The target was the double-stranded RNA-binding domain (DRBM) of ribonuclease 3 from Geobacter metallireducens. The site lay mainly on two helices, one near each end of the sequence, with neighbouring loop and strand residues. The binder was an antibody Fv. All structures and outcomes here were computed rather than measured, so they may be mistaken.

Target sequence: DFKTEFQEMVQTRFGTAPTYELIATDGPPHDRRFTVIAMVAGKRMGEGAGRSKKEAEQAAARQVLARFAA

Starting Fv: VH: EVQLVESGGALVQPGRSLRLSCAASGFRVRYSQMHWVRQAPGKGLEWVSGIVPITGVSGYADSVKGRFTISRDNAKNSLYLQVNSLRAEDTALYYCVKVSSEKDPRGRSPEYMEYWGQGTLVTVSS VL: DIVMTQFPLSLPVTPGEPASISCRSSQSVLDLNGRELLDWYLQKPGQSPQLLIYLASNRASGVPDRFSGSGSGTDFTLKISRVEAEDVGVYYCMQSVAPRTFGQGTRLEIK

Computed backbone of the complex, before any changes:
Amino acid sequence: DFKTEFQEMVQTRFGTAPTYELIATDGPPHDRRFTVIAMVAGKRMGEGAGRSKKEAEQAAARQVLARFAA
Amino acid sequence: EVQLVESGGALVQPGRSLRLSCAASGFRVRYSQMHWVRQAPGKGLEWVSGIVPITGVSGYADSVKGRFTISRDNAKNSLYLQVNSLRAEDTALYYCVKVSSEKDPRGRSPEYMEYWGQGTLVTVSS
Amino acid sequence: DIVMTQFPLSLPVTPGEPASISCRSSQSVLDLNGRELLDWYLQKPGQSPQLLIYLASNRASGVPDRFSGSGSGTDFTLKISRVEAEDVGVYYCMQSVAPRTFGQGTRLEIK
């Protein structure tokens, strides 16, 4: 549940909620790939991709959480 | 009171593996950001790996990526570091670290390394 | 990775004299809120490291007020107004913009 934890950490660190911006849709019609950017306070924090917007958002959230772990 | 007690360090040959343990008390590891930091004999501090609360998403220093795995056992309230394919440069005292969840005057967590264990020594020698 | 460089690496001092340790980062250590993600740790002989200063200038609980931190951007300084014998040890700066990295350490000794 990476989106939920990311939201919690962003709220605690910055007092705001993250948002996601779809920046690309690729691939053939039956095999679309979505790419999103996770945003915090107007700044791009991470990027993720998946076969749905939800999967892409989860991947982006996980990427930012890995940075928080480092 | 927060306490961190590391164990599992040993003298081993290159290429071998160890599992380092950190028994925690006074807080729940599930809800804490934690790290491993190491210090080669006579040398400085080097961050090794970290793990965030709840999901357990982890990060690793480039020097150990692919060889080390951080994990935790919430039921035993313990943090672990699996250290594989050990090399001479991995010789170090390994500290378990808990990050502060205290808030600064602006209501934000500064996330400094607040509690450190005493360390467990890994010596890799042929 | 952000490289943290400390100067000097060895610092002999006479008790009662001031001491100053510099830390330079290879990149900015600011977060989204404008906080300087720069902490200072002291490792006394035979002990684990302990926090002295967080977010560049805030003293940790129990740290004497003779310790102060300052700086911004890439240049940071830890000052001890009057060194005492108990201040002997190795001082490390650390940045927490991922991944976390430490300076090489400054060994403070009484001469």

Numbering runs sequentially along each chain. Binder residues are marked heavy-chain or light-chain, and unmarked residues belong to the target. Each round was compared with the baseline, the best design up to that point.

Round 1 combined heavy-chain Glu111Thr with light-chain Pro99Gln. The glutamate, in CDR-H3, had lain against Arg13 and formed a salt bridge with it, while the CDR-L3 proline only grazed Ala70. Computed binding went down, and the complex could not be modelled reliably. Short, neutral threonine may have offered Arg13 too little, or CDR-L3 may have missed the proline's rigidity.

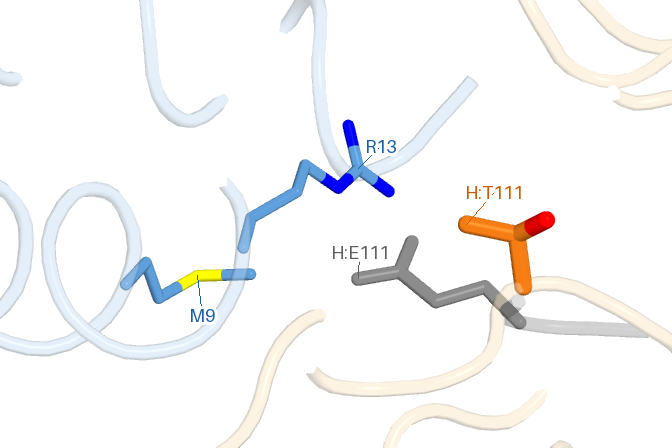
Heavy-chain Glu111Thr near Met9 and Arg13, with the old side chain gray, the new one orange and target residues blue. Each close-up shows one of several predicted models, with close polar atoms joined by dashes; only those that persist from model to model count as bonds in the text.

Round 2 made heavy-chain Gly50Val and Pro53Arg in CDR-H2, plus light-chain Ala98Tyr. The glycine had brushed Ala69 and the proline Glu5, and the alanine had rested against Arg67 and Ala70. Computed binding went down sharply, leaving no trustworthy arrangement. Every replacement was larger, so crowding was a plausible cause.

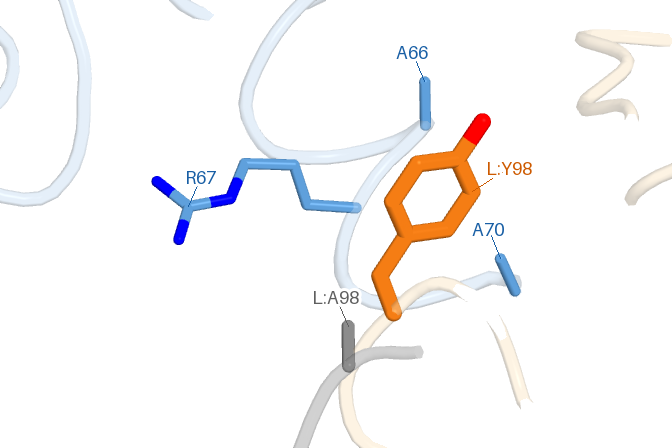
Light-chain Ala98Tyr beside Ala66, Arg67 and Ala70.

In round 3, heavy-chain Thr55Lys and Val57Ser came with light-chain Asn33Glu. The threonine had touched Phe2 and Glu5, and the valine Phe2, Leu65 and Ala66. The CDR-L1 asparagine had hydrogen-bonded to the Arg13 backbone and leaned on Phe14. The result was a large drop in computed binding, with the docking uncertain. Serine and lysine probably suited the hydrophobic patch around Phe2 poorly, and glutamate could not donate a hydrogen bond as asparagine can.

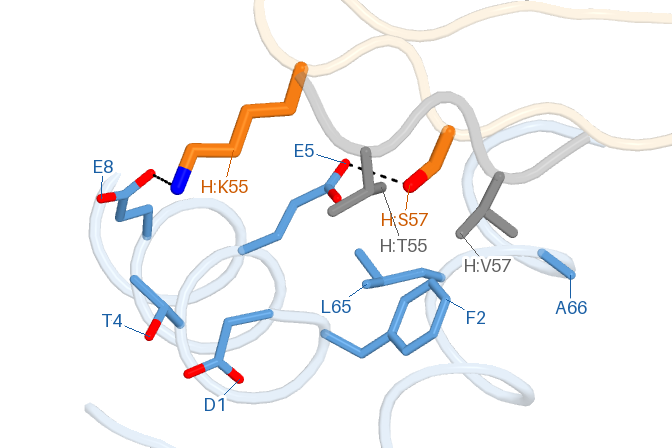
Heavy-chain Val57Ser and Thr55Lys with Phe2, Glu5, Leu65 and Ala66.

Round 4 tried heavy-chain Gly50Gln and Ile51Arg with light-chain Pro99Asn. Both heavy-chain residues had been in slight contact with Ala69, and the proline with Ala70. Computed binding went far down, and no dependable complex emerged. Those faint contacts explained little, though the mutations may have distorted the loops.

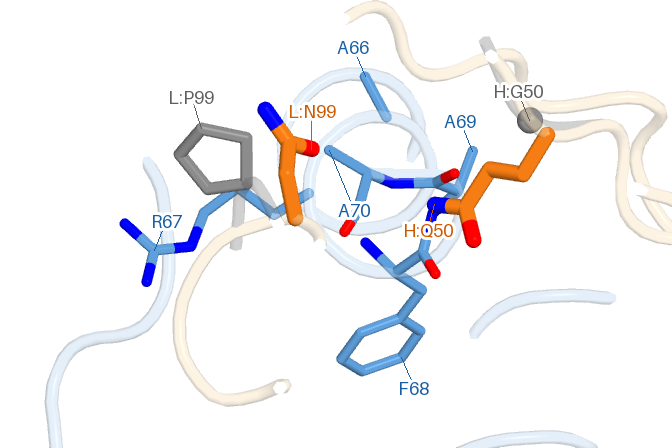
Heavy-chain Gly50Gln and light-chain Pro99Asn, overlaid on the baseline pose near Ala69 and Ala70.

Round 5 paired light-chain Leu32Gly and Arg100Gln. The leucine had nestled against Phe14, Val40 and Lys43. The arginine had contacted Ala70 and hydrogen-bonded to its backbone, partly through its own main chain. Computed binding went down steeply, and the Fv's placement became unclear. Glycine presumably left the Phe14 patch uncovered, although the glutamine could also have contributed.

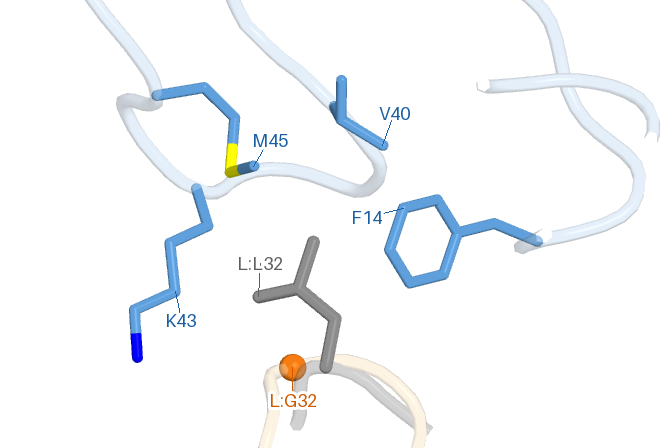
Light-chain Leu32Gly, overlaid on the baseline pose by Phe14, Val40, Lys43 and Met45.

The mutations of round 6 were heavy-chain Gly107Asp and Glu111Asp and light-chain Asp31Asn. The glycine had skimmed Thr12, the glutamate had paired with Arg13, and the aspartate had just reached Phe14. Computed binding went down, without a reliable model of the interface. Heavy-chain Asp111 kept the charge but may have been too short for Arg13.

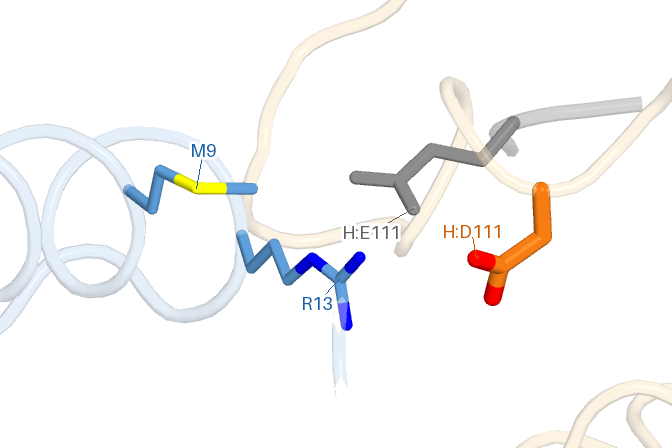
Heavy-chain Glu111Asp, overlaid on the baseline pose near Met9 and Arg13.

Round 7 introduced heavy-chain Gln33Glu and Ser109Ala and light-chain Pro99Ala. The CDR-H1 glutamine had lightly touched Met9, Arg13 and Phe68, the serine Thr12, and the proline Ala70. Down went computed binding, by a wide margin, and the pose was unresolved. Burying a charge near Met9 and Phe68 may have been costly, as may losing the proline.

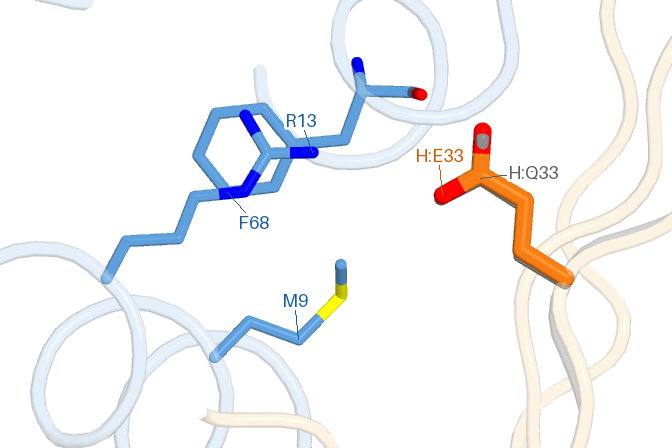
Heavy-chain Gln33Glu, overlaid on the baseline pose with Met9, Arg13 and Phe68.

Round 8 brought heavy-chain Glu111Tyr together with light-chain Ala98Glu and Arg100Trp. The old residues had held, respectively, the Arg13 salt bridge, the contact with Arg67 and Ala70, and hydrogen bonds to the Ala70 backbone. Computed binding stayed about level, so the starting design remained the baseline. The tyrosine lay against Arg13 and hydrogen-bonded to the Phe68 backbone, suggesting that the salt bridge was replaceable. The tryptophan still bonded to Ala70, though no longer through its main chain, and the new glutamate hardly reached that residue. Heavy-chain Val52 and Ile54 gained contacts with Glu5, and light-chain Asp31 with Phe14, so gains and losses may have cancelled.

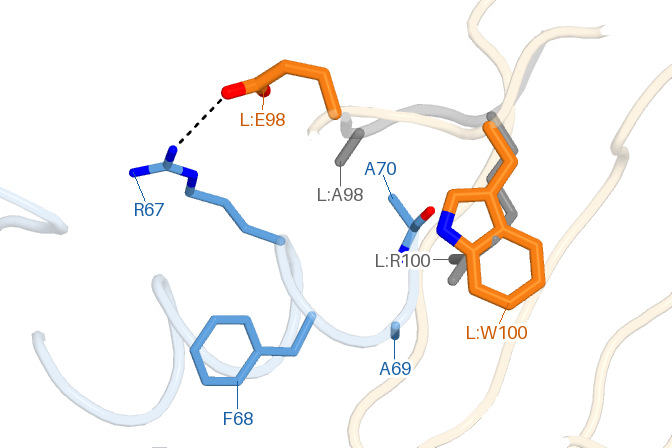
Light-chain Arg100Trp and Ala98Glu alongside Arg67, Phe68, Ala69 and Ala70.

Round 9 changed CDR-H2 with heavy-chain Val52Leu, Thr55Ser and Ser58Ala. The valine had sat against Met9, Phe68 and Ala69, the threonine against Phe2 and Glu5, and the serine at the fringe of Ala66 and Ala69. Computed binding went up, and this became the baseline. The leucine met Leu65, Phe68 and Ala69, the new serine gave up Phe2 but hydrogen-bonded to Glu5, and the alanine stayed peripheral. Either fuller hydrophobic packing or the new hydrogen bonding could have been responsible.

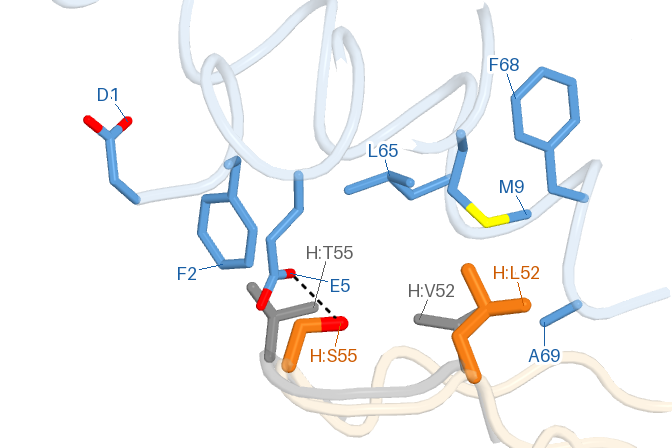
Heavy-chain Val52Leu and Thr55Ser among Phe2, Glu5, Met9, Leu65, Phe68 and Ala69.

Round 10 applied heavy-chain Ser55Ile and light-chain Asn33Leu. The serine had bonded to Glu5, while the asparagine, in this baseline, had touched Phe14 and bonded to its backbone. With these, computed binding went up, and both were carried forward. The isoleucine contacted Phe2 and Glu5, and the leucine kept only nonpolar contact with Phe14. A like-charge approach between light-chain Arg100 and Arg13 also disappeared. That relief, or covering Phe2, may have outweighed the lost hydrogen bonds.

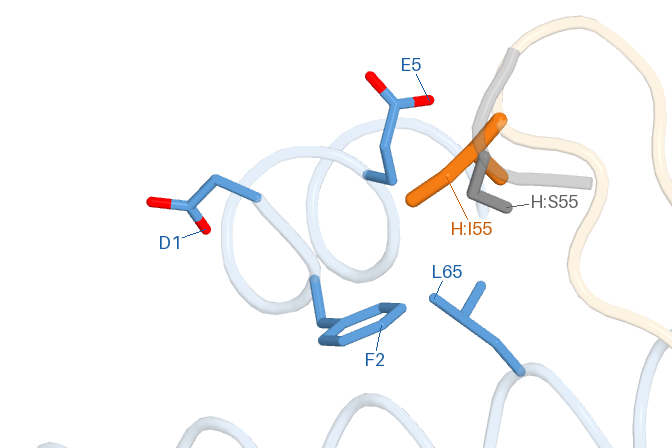
Heavy-chain Ser55Ile with Asp1, Phe2, Glu5 and Leu65.

Round 11 joined heavy-chain Pro110Leu and Glu111Tyr to the light-chain reversion Leu33Asn. The proline had made no lasting target contact, the glutamate had salt-bridged Arg13, and the leucine had rested on Phe14. Computed binding went up, and all three mutations entered the baseline. The tyrosine lay against Arg13, the asparagine regained its bond to the Arg13 backbone while still touching Phe14, and heavy-chain Leu110 stayed clear of the target. An aromatic ring can pair well with arginine, but the restored bond or an altered loop shape might equally have helped.

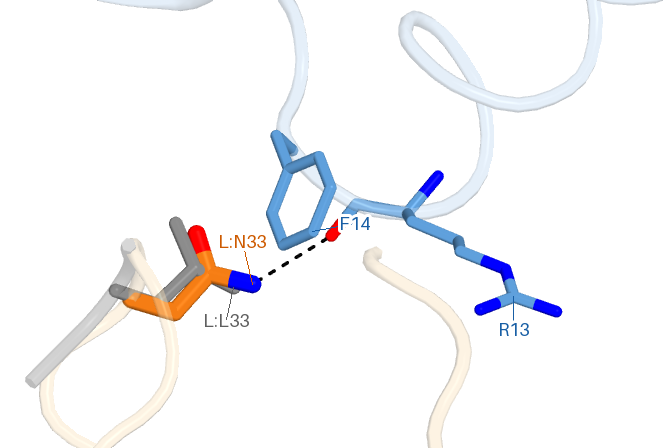
Light-chain Leu33Asn beside Arg13 and Phe14.

Round 12 tested heavy-chain Ala58Val, Gly107Thr and Arg108Ile. The alanine had bordered Ala66 and Ala69, the glycine had grazed Thr12, and the arginine now lay on Phe14. This time computed binding went down. The valine and threonine remained marginal, and the isoleucine touched Arg13 instead of Phe14. Losing arginine's contact with the aromatic ring, or glycine's flexibility, was a possible reason.

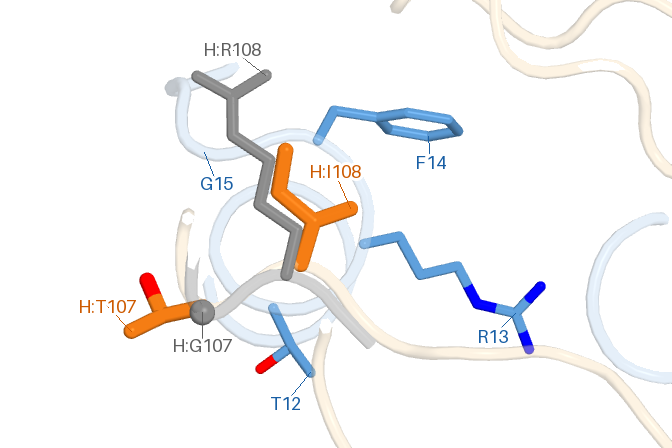
Heavy-chain Arg108Ile and Gly107Thr near Thr12, Arg13, Phe14 and Gly15.

Round 13 coupled heavy-chain Ala58Arg with light-chain Arg100Gly. The alanine had been at the edge of Ala66 and Ala69, and the arginine had gripped Ala70. Computed binding went down heavily, and the model lost a credible orientation. Glycine may have loosened the hold on Ala70, or the incoming arginine may have lacked room.

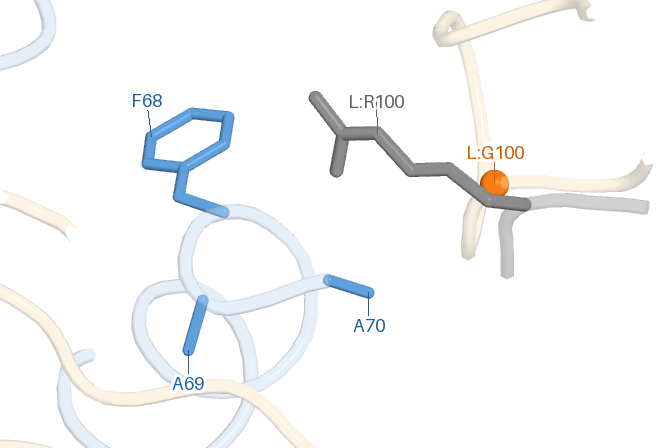
Light-chain Arg100Gly by Phe68, Ala69 and Ala70.

In round 14, the mutations were heavy-chain Gly50Ile and Gly59Glu and light-chain Ala98Met. Both glycines had brushed Ala69, the latter also Ala66, and the alanine had fitted against Arg67 and Ala70. A steep fall in computed binding followed, with no convincing docking. As in round 2, added bulk probably crowded the end of the target's C-terminal helix.

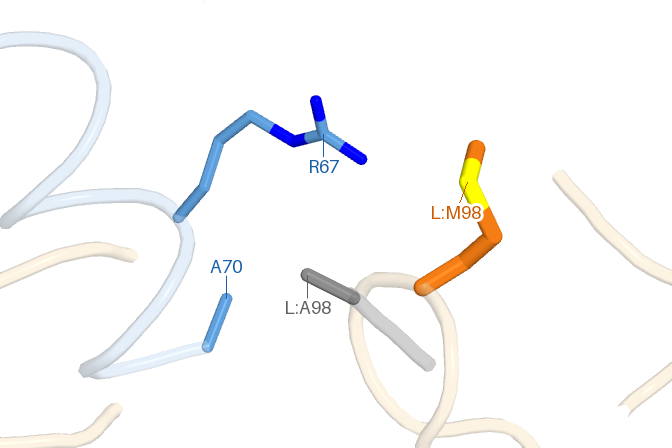
Light-chain Ala98Met, overlaid on the baseline pose at Arg67 and Ala70.

Round 15 made heavy-chain Gln33Val and Ile55Lys and light-chain Arg100Thr. The glutamine by now hydrogen-bonded to the Phe68 backbone, the isoleucine covered Phe2 and Glu5, and the arginine held Ala70. Computed binding went down greatly, and the interface could not be defined. Valine's side chain could not supply the glutamine's bond, but the other two mutations also removed residues that held the target, so the cause stayed open.

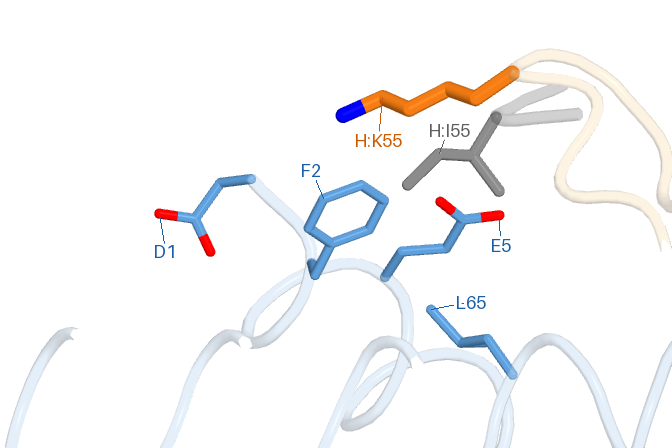
Heavy-chain Ile55Lys with Asp1, Phe2, Glu5 and Leu65.

The best design overall came from round 11. Its computed binding was far above the start's, with moderate confidence in the predicted interface. It carried heavy-chain Val52Leu, Thr55Ile, Ser58Ala, Pro110Leu and Glu111Tyr, with the original light chain.

Final Fv: VH: EVQLVESGGALVQPGRSLRLSCAASGFRVRYSQMHWVRQAPGKGLEWVSGILPIIGVAGYADSVKGRFTISRDNAKNSLYLQVNSLRAEDTALYYCVKVSSEKDPRGRSLYYMEYWGQGTLVTVSS VL: DIVMTQFPLSLPVTPGEPASISCRSSQSVLDLNGRELLDWYLQKPGQSPQLLIYLASNRASGVPDRFSGSGSGTDFTLKISRVEAEDVGVYYCMQSVAPRTFGQGTRLEIK

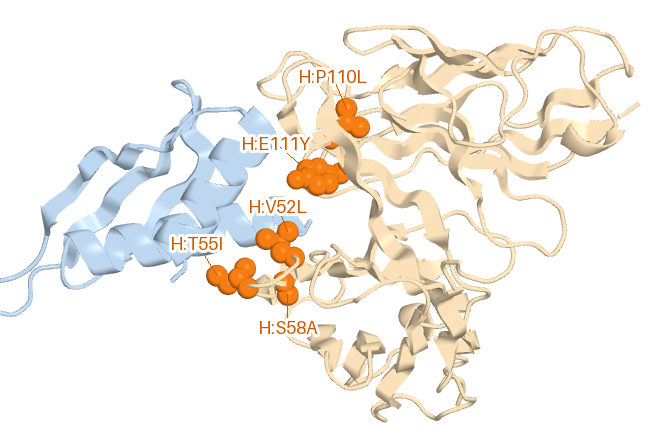
The final complex, with the target pale blue, the binder pale orange and side chains that differ from the start as orange spheres.

No mutation was tested alone, so the lessons rest on combinations. The predictions favored hydrophobic heavy-chain Leu52, Ile55 and Val57 over Phe2, Met9, Leu65 and Phe68, with heavy-chain Gln33 bonding to the Phe68 backbone. Around Arg13 and Phe14, they favored aromatic heavy-chain Tyr111, long heavy-chain Arg108, hydrophobic light-chain Leu32 and hydrogen-bonding light-chain Asn33. At Ala70, beside heavy-chain Trp47, they favored small light-chain Ala98 and large light-chain Arg100, although glutamate and tryptophan were tolerated there in one combination.

The predictions disfavored variants that enlarged heavy-chain Gly50, replaced light-chain Pro99, or put lysine at heavy-chain position 55. Shorter side chains at heavy-chain position 111 or light-chain position 100 likewise came with lower computed binding.